Biochemist: The target is an actinomycete lincosamide nucleotidyltransferase A/C/D/E, and the starting design is an 83-residue minibinder.

Target: MEGSEVARIAAWLAARGVVYQCNGGWAVDALVGRQTRPHGDLDVFLDAAAVADAVAWLEQDGYGVAEDWLPVRVELRAEGRAVDPHPMRLEPNGDGVQALLDGGSIVHPVASRTIGRVAGFPVVVADAARLIALRAGYELRAVDRHDLALLRSLEAAPTTT

Starting design: IEVTYRNGFYMQLKIEYELDGKKVIAKAQVRDLGGTLIITVTIKDSASLSEEKRKEHEERVKKKLYDDGYAREEDTKFTFLFQ

A model of the two together, with the target as the first chain:
């Protein structure tokens, strides 16, 4: 999946004022400000009210629904690219509440949203601390260890000038 | 069993098994809440199944989950959704 495709999707969301954040491997590289490894998909968490329109738009561009895990997420695939929309219900304070299959939920705090860059374009992402937290509690792959090393370096470094 | 997604809060699994000569793929969400595993299983195209057939599906899915180490008898609560 190319960084230009990530930027194209982010631009579509931004043009419509859709509240969203990315939490996956592309979000890590967006915080770094460059692509550090190949990414096969884009994990995007967005206003539940916008999910149907986003899915329809992606389907018009050759994506098809490969996996339906709603209300948690839906997986769309096209050749060489994939997008995983995760619906979240927006609270008045801006927090996103993601419903789970068991009736539980996960809160995606607005306070943890920041802006990274992919292919020179601004992309709304979870901050480094949140991305580290999302990678806890399970056996890590090599790509997860790669991403965690970058995230920990970002937390240890002075803020960018 | 295939892990299709995971993060620090939950894991999503695809569970393939055979019943009545048909291949079935069940979808499971696994959460660990304070040492209790909450496993919610969705089986599609199954809303018309009898109670007896539903139990057969449940036992096949549970067996796979226990055998592969995703479930523990004392610490696991199951919910099945037949859709």
């Amino acid at each position: 999946m190319e960084g230009s495709e990530v930027a194209r999707i982010a631009a579509w969301l931004a043009a419509r004022g859709v509240v969203y954040q990315c939490n996956g491997g592309w979000a890590v590289d967006a915080l770094v400000g460059r692509q550090t490894r190949p990414h096969g998909d884009l994990d995007v968490f967005l206003d539940a009210a916008a999910v149907a329109d986003a899915v329809a738009w992606l389907e018009q561009d050759g994506y098809g629904v490969a996996e339906d895990w709603l209300p948690v997420r839906v997986e769309l695939r096209a050749e060489g690219r994939a997008v995983d929309p995760h619906p979240m219900r927006l609270e008045p304070n801006g927090d996103g509440v993601q419903a789970l299959l068991d009736g539980g939920s996960i809160v995606h705090p607005v306070a943890s949203r920041t802006i990274g860059r992919v292919a020179g374009f601004p992309v709304v992402v979870a901050d480094a601390a949140r991305l580290i937290a999302l990678r806890a509690g399970y056996e890590l792959r090599a790509v997860d260890r790669h991403d965690l090393a970058l995230l920990r370096s970002l937390e240890a470094a002075p803020t960018t000038t | 069993i295939e892990v299709t997604y995971r993060n620090g809060f939950y894991m999503q699994l695809k569970i393939e098994y055979e019943l009545d000569g048909k291949k079935v793929i069940a979808k499971a969400q696994v959460r660990d809440l304070g040492g209790t595993l909450i496993i919610t299983v969705t089986i599609k195209d199954s809303a018309s199944l009898s109670e007896e057939k539903r139990k057969e599906h449940e036992e096949r899915v549970k067996k796979k989950l226990y055998d592969d180490g995703y479930a523990r008898e004392e610490d696991t609560k199951f919910t099945f959704l037949f859709q």

How does the binder sit?

Structural biologist: All structures and binding outcomes here are computed predictions, not measurements. The binder lays a sheet across the target's Trp69, Val72, Arg73 and Leu100, while a loop reaches the helix bearing Leu134. Binder Lys14 and Lys27 form salt bridges with target Glu67, and binder Arg31 with target Asp102.

Biochemist: What happens with binder Phe9 to Tyr? This loop residue rests against the target's Ile106, Arg130 and Leu134.

Structural biologist: It is predicted to be tolerated. The ring keeps those neighbors and adds a hydrogen bond to Arg130, with no clear benefit. The starting design remains the running best.

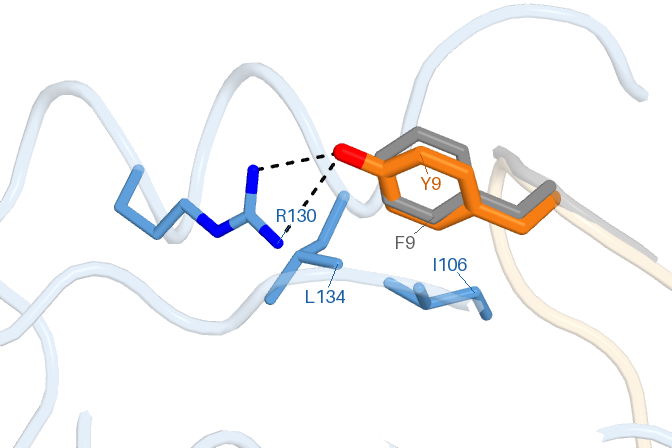
Phe9 to Tyr beside Ile106, Arg130 and Leu134, with the old side chain gray, the new one orange and target residues blue. These views use one predicted model apiece and draw its polar contacts as dashes; the text follows the consensus of the predictions, so the two can differ.

Biochemist: And Phe9 to Tyr with Arg31 to Met? In the binder's third strand, Arg31 lies against target Leu100 as well as pairing with Asp102.

Structural biologist: This mutant is less likely to bind, by the model, and has no reliable placement. Since Tyr9 alone is tolerated, suspicion falls on Met31, which cannot form a salt bridge.

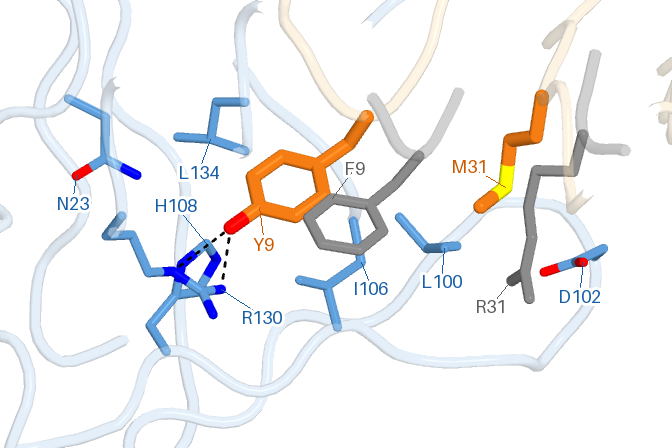
Phe9 to Tyr and Arg31 to Met, with target residues including Leu100, Asp102, Ile106 and Leu134.

Biochemist: Binder Arg6, in the first strand, touches target Tyr138 and sits near the like-charged Arg141. What about Arg6 to His?

Structural biologist: The prediction is essentially unchanged, so the running best stands. Histidine still meets Tyr138, and easing the charge repulsion apparently gains little.

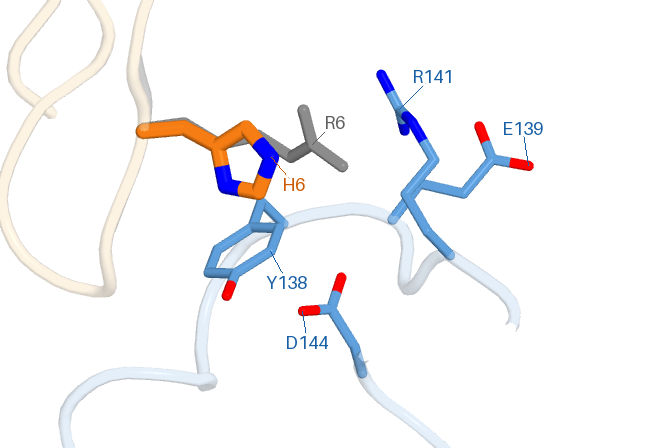
Arg6 to His near the target's Tyr138 and Arg141.

Biochemist: Back at the binder ring beside target Ile106, Arg130 and Leu134, what does Phe9 to Pro do?

Structural biologist: It is predicted to be severely damaging, and the model cannot place the binder with confidence. Proline probably removes packing that either aromatic ring supplies, and it may distort the loop.

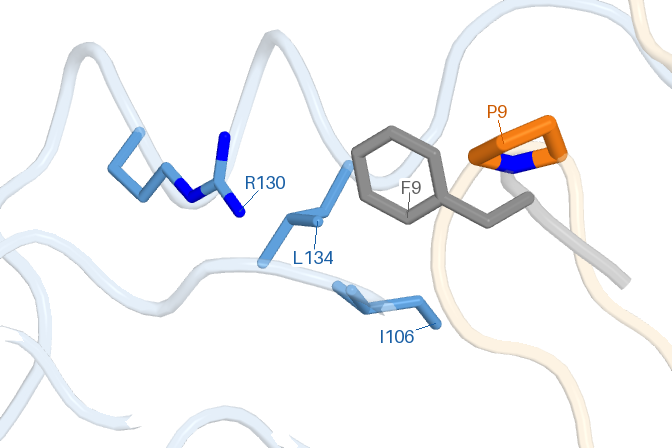
Phe9 to Pro beside the target's Ile106, Arg130 and Leu134.

Biochemist: Take Arg6 to Asp with Ala28 to Phe. Binder Arg6 leans on target Tyr138, and Ala28, in the third strand, only grazes target Trp69.

Structural biologist: The pair is predicted to be damaging. Asp6 has no lasting target contact, and Phe28 still only grazes Trp69. Binder Lys14 stops packing against Glu67, and binder Gln29 loses its hydrogen bond to Asp102. Either mutation could be responsible.

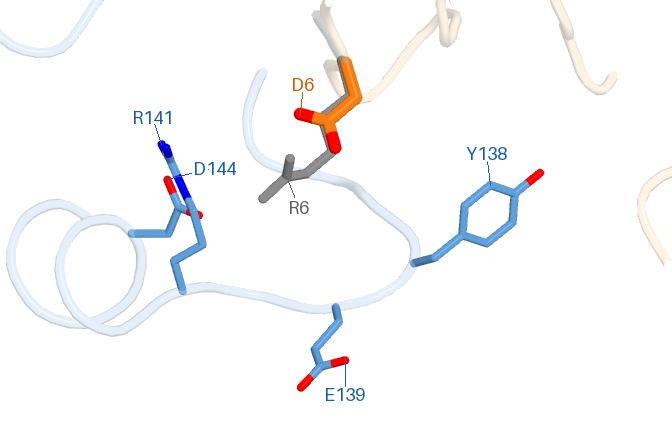
Arg6 to Asp near the target's Tyr138, Glu139, Arg141 and Asp144.

Biochemist: What about Gln29 to Glu with Arg31 to Lys? Binder Gln29 nestles against target Leu101 and hydrogen-bonds to its backbone and to Asp102, Arg31's partner.

Structural biologist: By the model, this mutant is far less likely to bind, and its pose is uncertain. Glutamate may repel Asp102, and lysine may not reproduce arginine's geometry, but the effects cannot be separated.

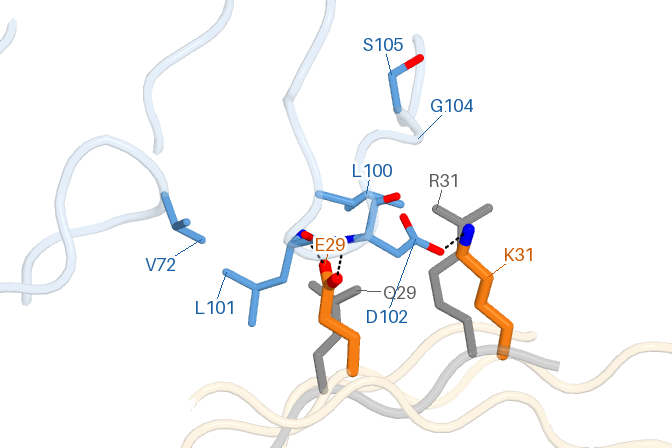
Gln29 to Glu and Arg31 to Lys near the target's Leu100, Leu101 and Asp102.

Biochemist: And Ala28 to Arg with Thr42 to Lys? Binder Ala28 brushes target Trp69, while Thr42, in the fourth strand, brushes target Leu101.

Structural biologist: Together they are predicted to be strongly damaging, with no dependable pose. Such faint original contacts don't explain this, though long, charged side chains might disturb the binder's own sheet.

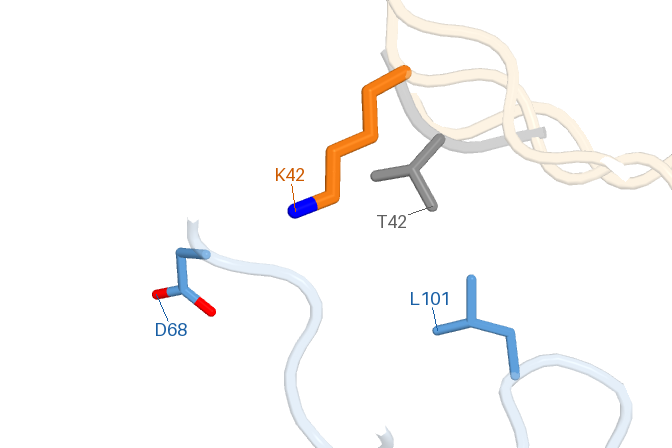
Thr42 to Lys near the target's Asp68 and Leu101, with the mutant overlaid on the earlier design's pose.

Biochemist: In the binder's second strand, Gln12 lies on target Trp69 and hydrogen-bonds to Arg73. How does Gln12 to Leu fare?

Structural biologist: It is predicted to be advantageous and becomes the running best. Leucine gives up the hydrogen bond but packs against Trp69, Val72 and Arg73, suggesting that this patch prefers a nonpolar partner. Elsewhere, binder Asn7 now touches Leu134 and Tyr10 hydrogen-bonds to Gln98, while Tyr5 loses its hydrogen bond to His86.

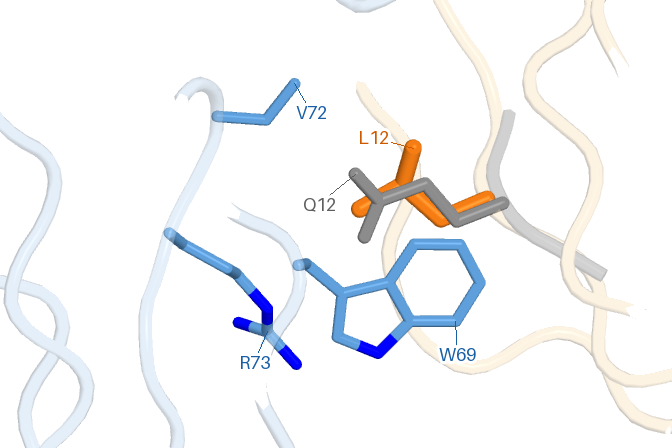
Gln12 to Leu against the target's Trp69, Val72 and Arg73.

Biochemist: With Leu12 in place, what about Arg31 to Gln? The binder's arginine still contacts target Leu100 and pairs with Asp102.

Structural biologist: That mutant is less likely to bind, by the model. Glutamine, shorter and uncharged, scarcely reaches either residue. As a lone mutation, it is the clearest evidence that arginine's reach and charge matter here.

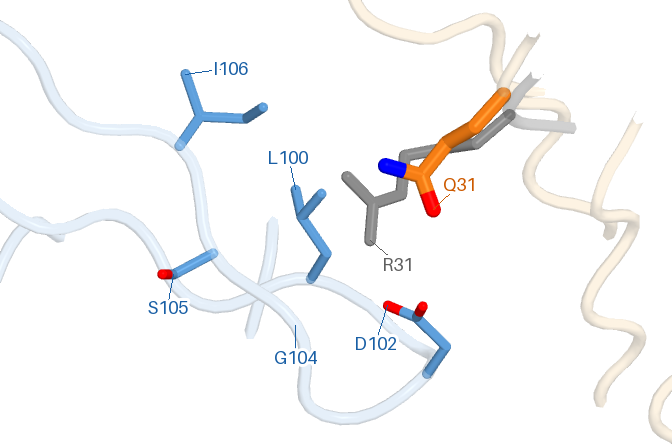
Arg31 to Gln near the target's Leu100 and Asp102.

Biochemist: Binder Tyr10, in the second strand, covers target Val72, Leu100 and Ile106 and hydrogen-bonds to Gln98. What does Tyr10 to Lys do?

Structural biologist: It is predicted to be damaging. Lysine keeps the nonpolar neighbors but loses the hydrogen bond, and its charge is probably unwelcome on that greasy surface.

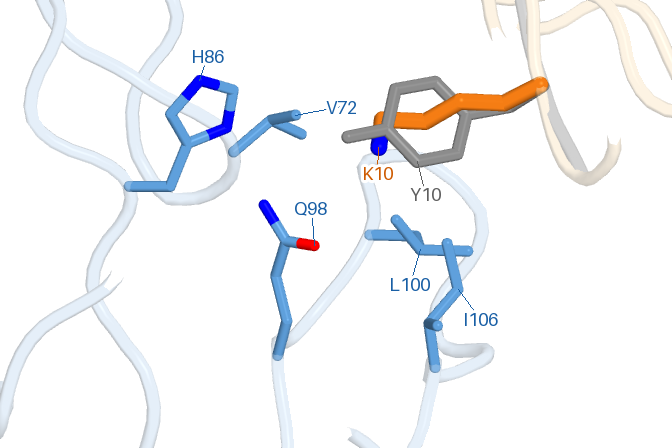
Tyr10 to Lys among the target's Val72, Gln98, Leu100 and Ile106.

Biochemist: And Tyr10 to Met, replacing that same ring and its bond to target Gln98?

Structural biologist: That is predicted to be tolerated, leaving the running best unchanged. Methionine only skims Val72, Leu100 and Ile106; binder Leu12 loses Val72, while Arg31 gains packing against Asp102. The Gln98 bond thus looks dispensable, and lysine's problem is more likely its charge.

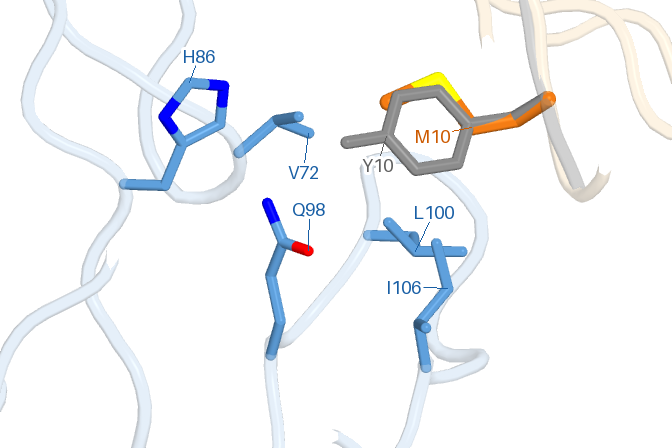
Tyr10 to Met among the target's Val72, Gln98, Leu100 and Ile106.

Biochemist: Consider Tyr10 to Gln with Arg31 to Leu. Both original binder residues touch target Leu100, and Arg31 holds the Asp102 salt bridge.

Structural biologist: The model makes this mutant much less likely to bind and finds no convincing pose. A polar amide on the nonpolar patch and a missing salt bridge could both contribute.

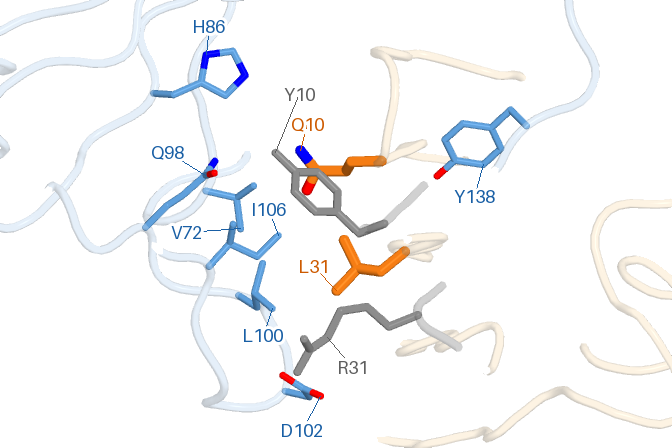
Tyr10 to Gln and Arg31 to Leu near the target's Val72, Leu100, Asp102 and Ile106.

Biochemist: What about Thr4 to Ala with Gly8 to Ala? Binder Thr4, in the first strand, touches target Trp69 and makes a backbone hydrogen bond to Arg73. Gly8, in the loop, bonds backbone to backbone with target Leu134.

Structural biologist: The pair is predicted to be advantageous and joins Leu12 in the running best. Ala4 keeps threonine's contacts, while Ala8 retains its bond and now packs against Leu134. The added methyl may help, or alanine may steady the loop, but neither mutation can be credited alone.

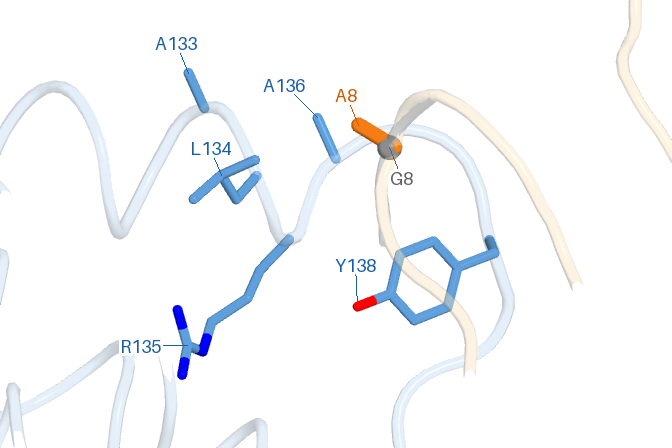
Gly8 to Ala near the target's Ala133, Leu134 and Arg135.

Biochemist: And Ile15 to Val, at a second-strand binder position with no persistent target contact?

Structural biologist: It is predicted to be neutral and is not carried forward. Valine also stays clear of the target, and it presumably suits the strand equally well.

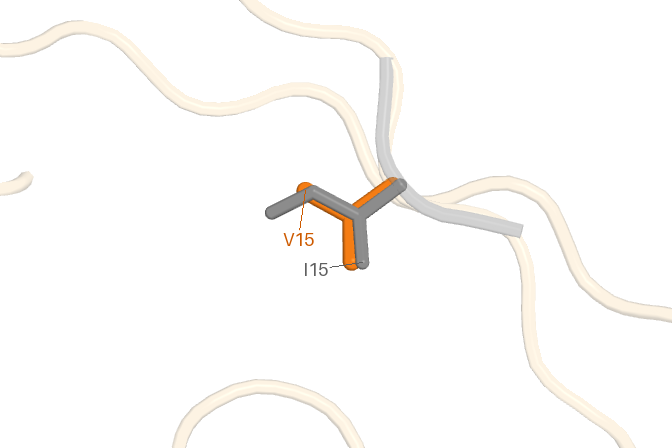
Ile15 to Val, with no target residue close enough to be drawn.

Biochemist: What about binder Ala4 to Ser, where alanine meets target Trp69 and its backbone bonds to Arg73?

Structural biologist: Serine is predicted to be tolerated, and the running best keeps alanine. Both contacts persist, as expected if the backbone does much of the work.

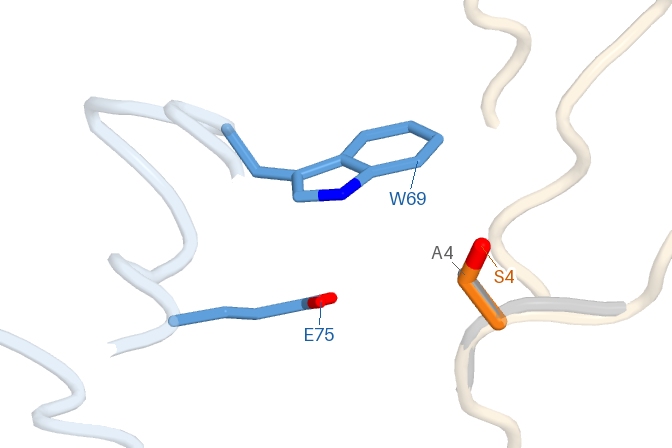
Ala4 to Ser near the target's Trp69 and Glu75.

Biochemist: Which design is best overall?

Structural biologist: The one combining Thr4 to Ala, Gly8 to Ala and Gln12 to Leu. By the model, it is far more likely to bind than the starting design, and its interface is confidently predicted.

Final design: IEVAYRNAFYMLLKIEYELDGKKVIAKAQVRDLGGTLIITVTIKDSASLSEEKRKEHEERVKKKLYDDGYAREEDTKFTFLFQ

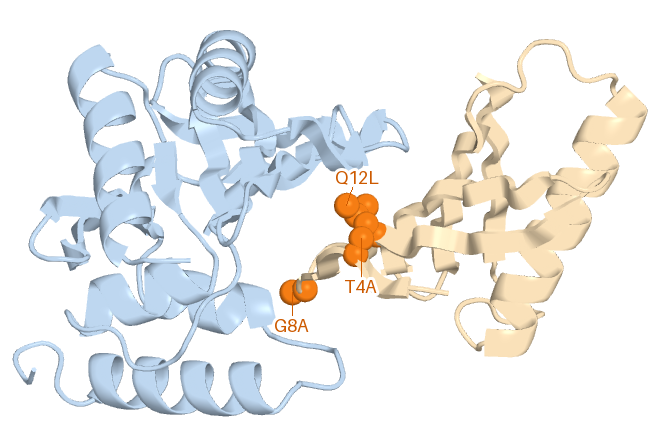
The final complex, with the target pale blue, the binder pale orange and side chains that differ from the start as orange spheres.

Biochemist: So what does this target want from a binder?

Structural biologist: The predictions favor leucine at binder position 12 against target Trp69 and Val72, an aromatic ring at 9 against Ile106 and Leu134, and tyrosine or methionine at 10. They favor alanine at 8 together with a small residue at 4, preserving the backbone bonds to Leu134 and Arg73.

Around that packing, they favor keeping binder Arg31 opposite target Asp102. Binder Gln29 also bonds there, and Lys14 and Lys27 pair with target Glu67, though their individual contributions are untested. The predictions argue against proline at 9, lysine at 10 and replacing Arg31. Bulky residues at 28, lysine at 42 and acids at 6 or 29 also warrant caution, although they appear only in double mutants.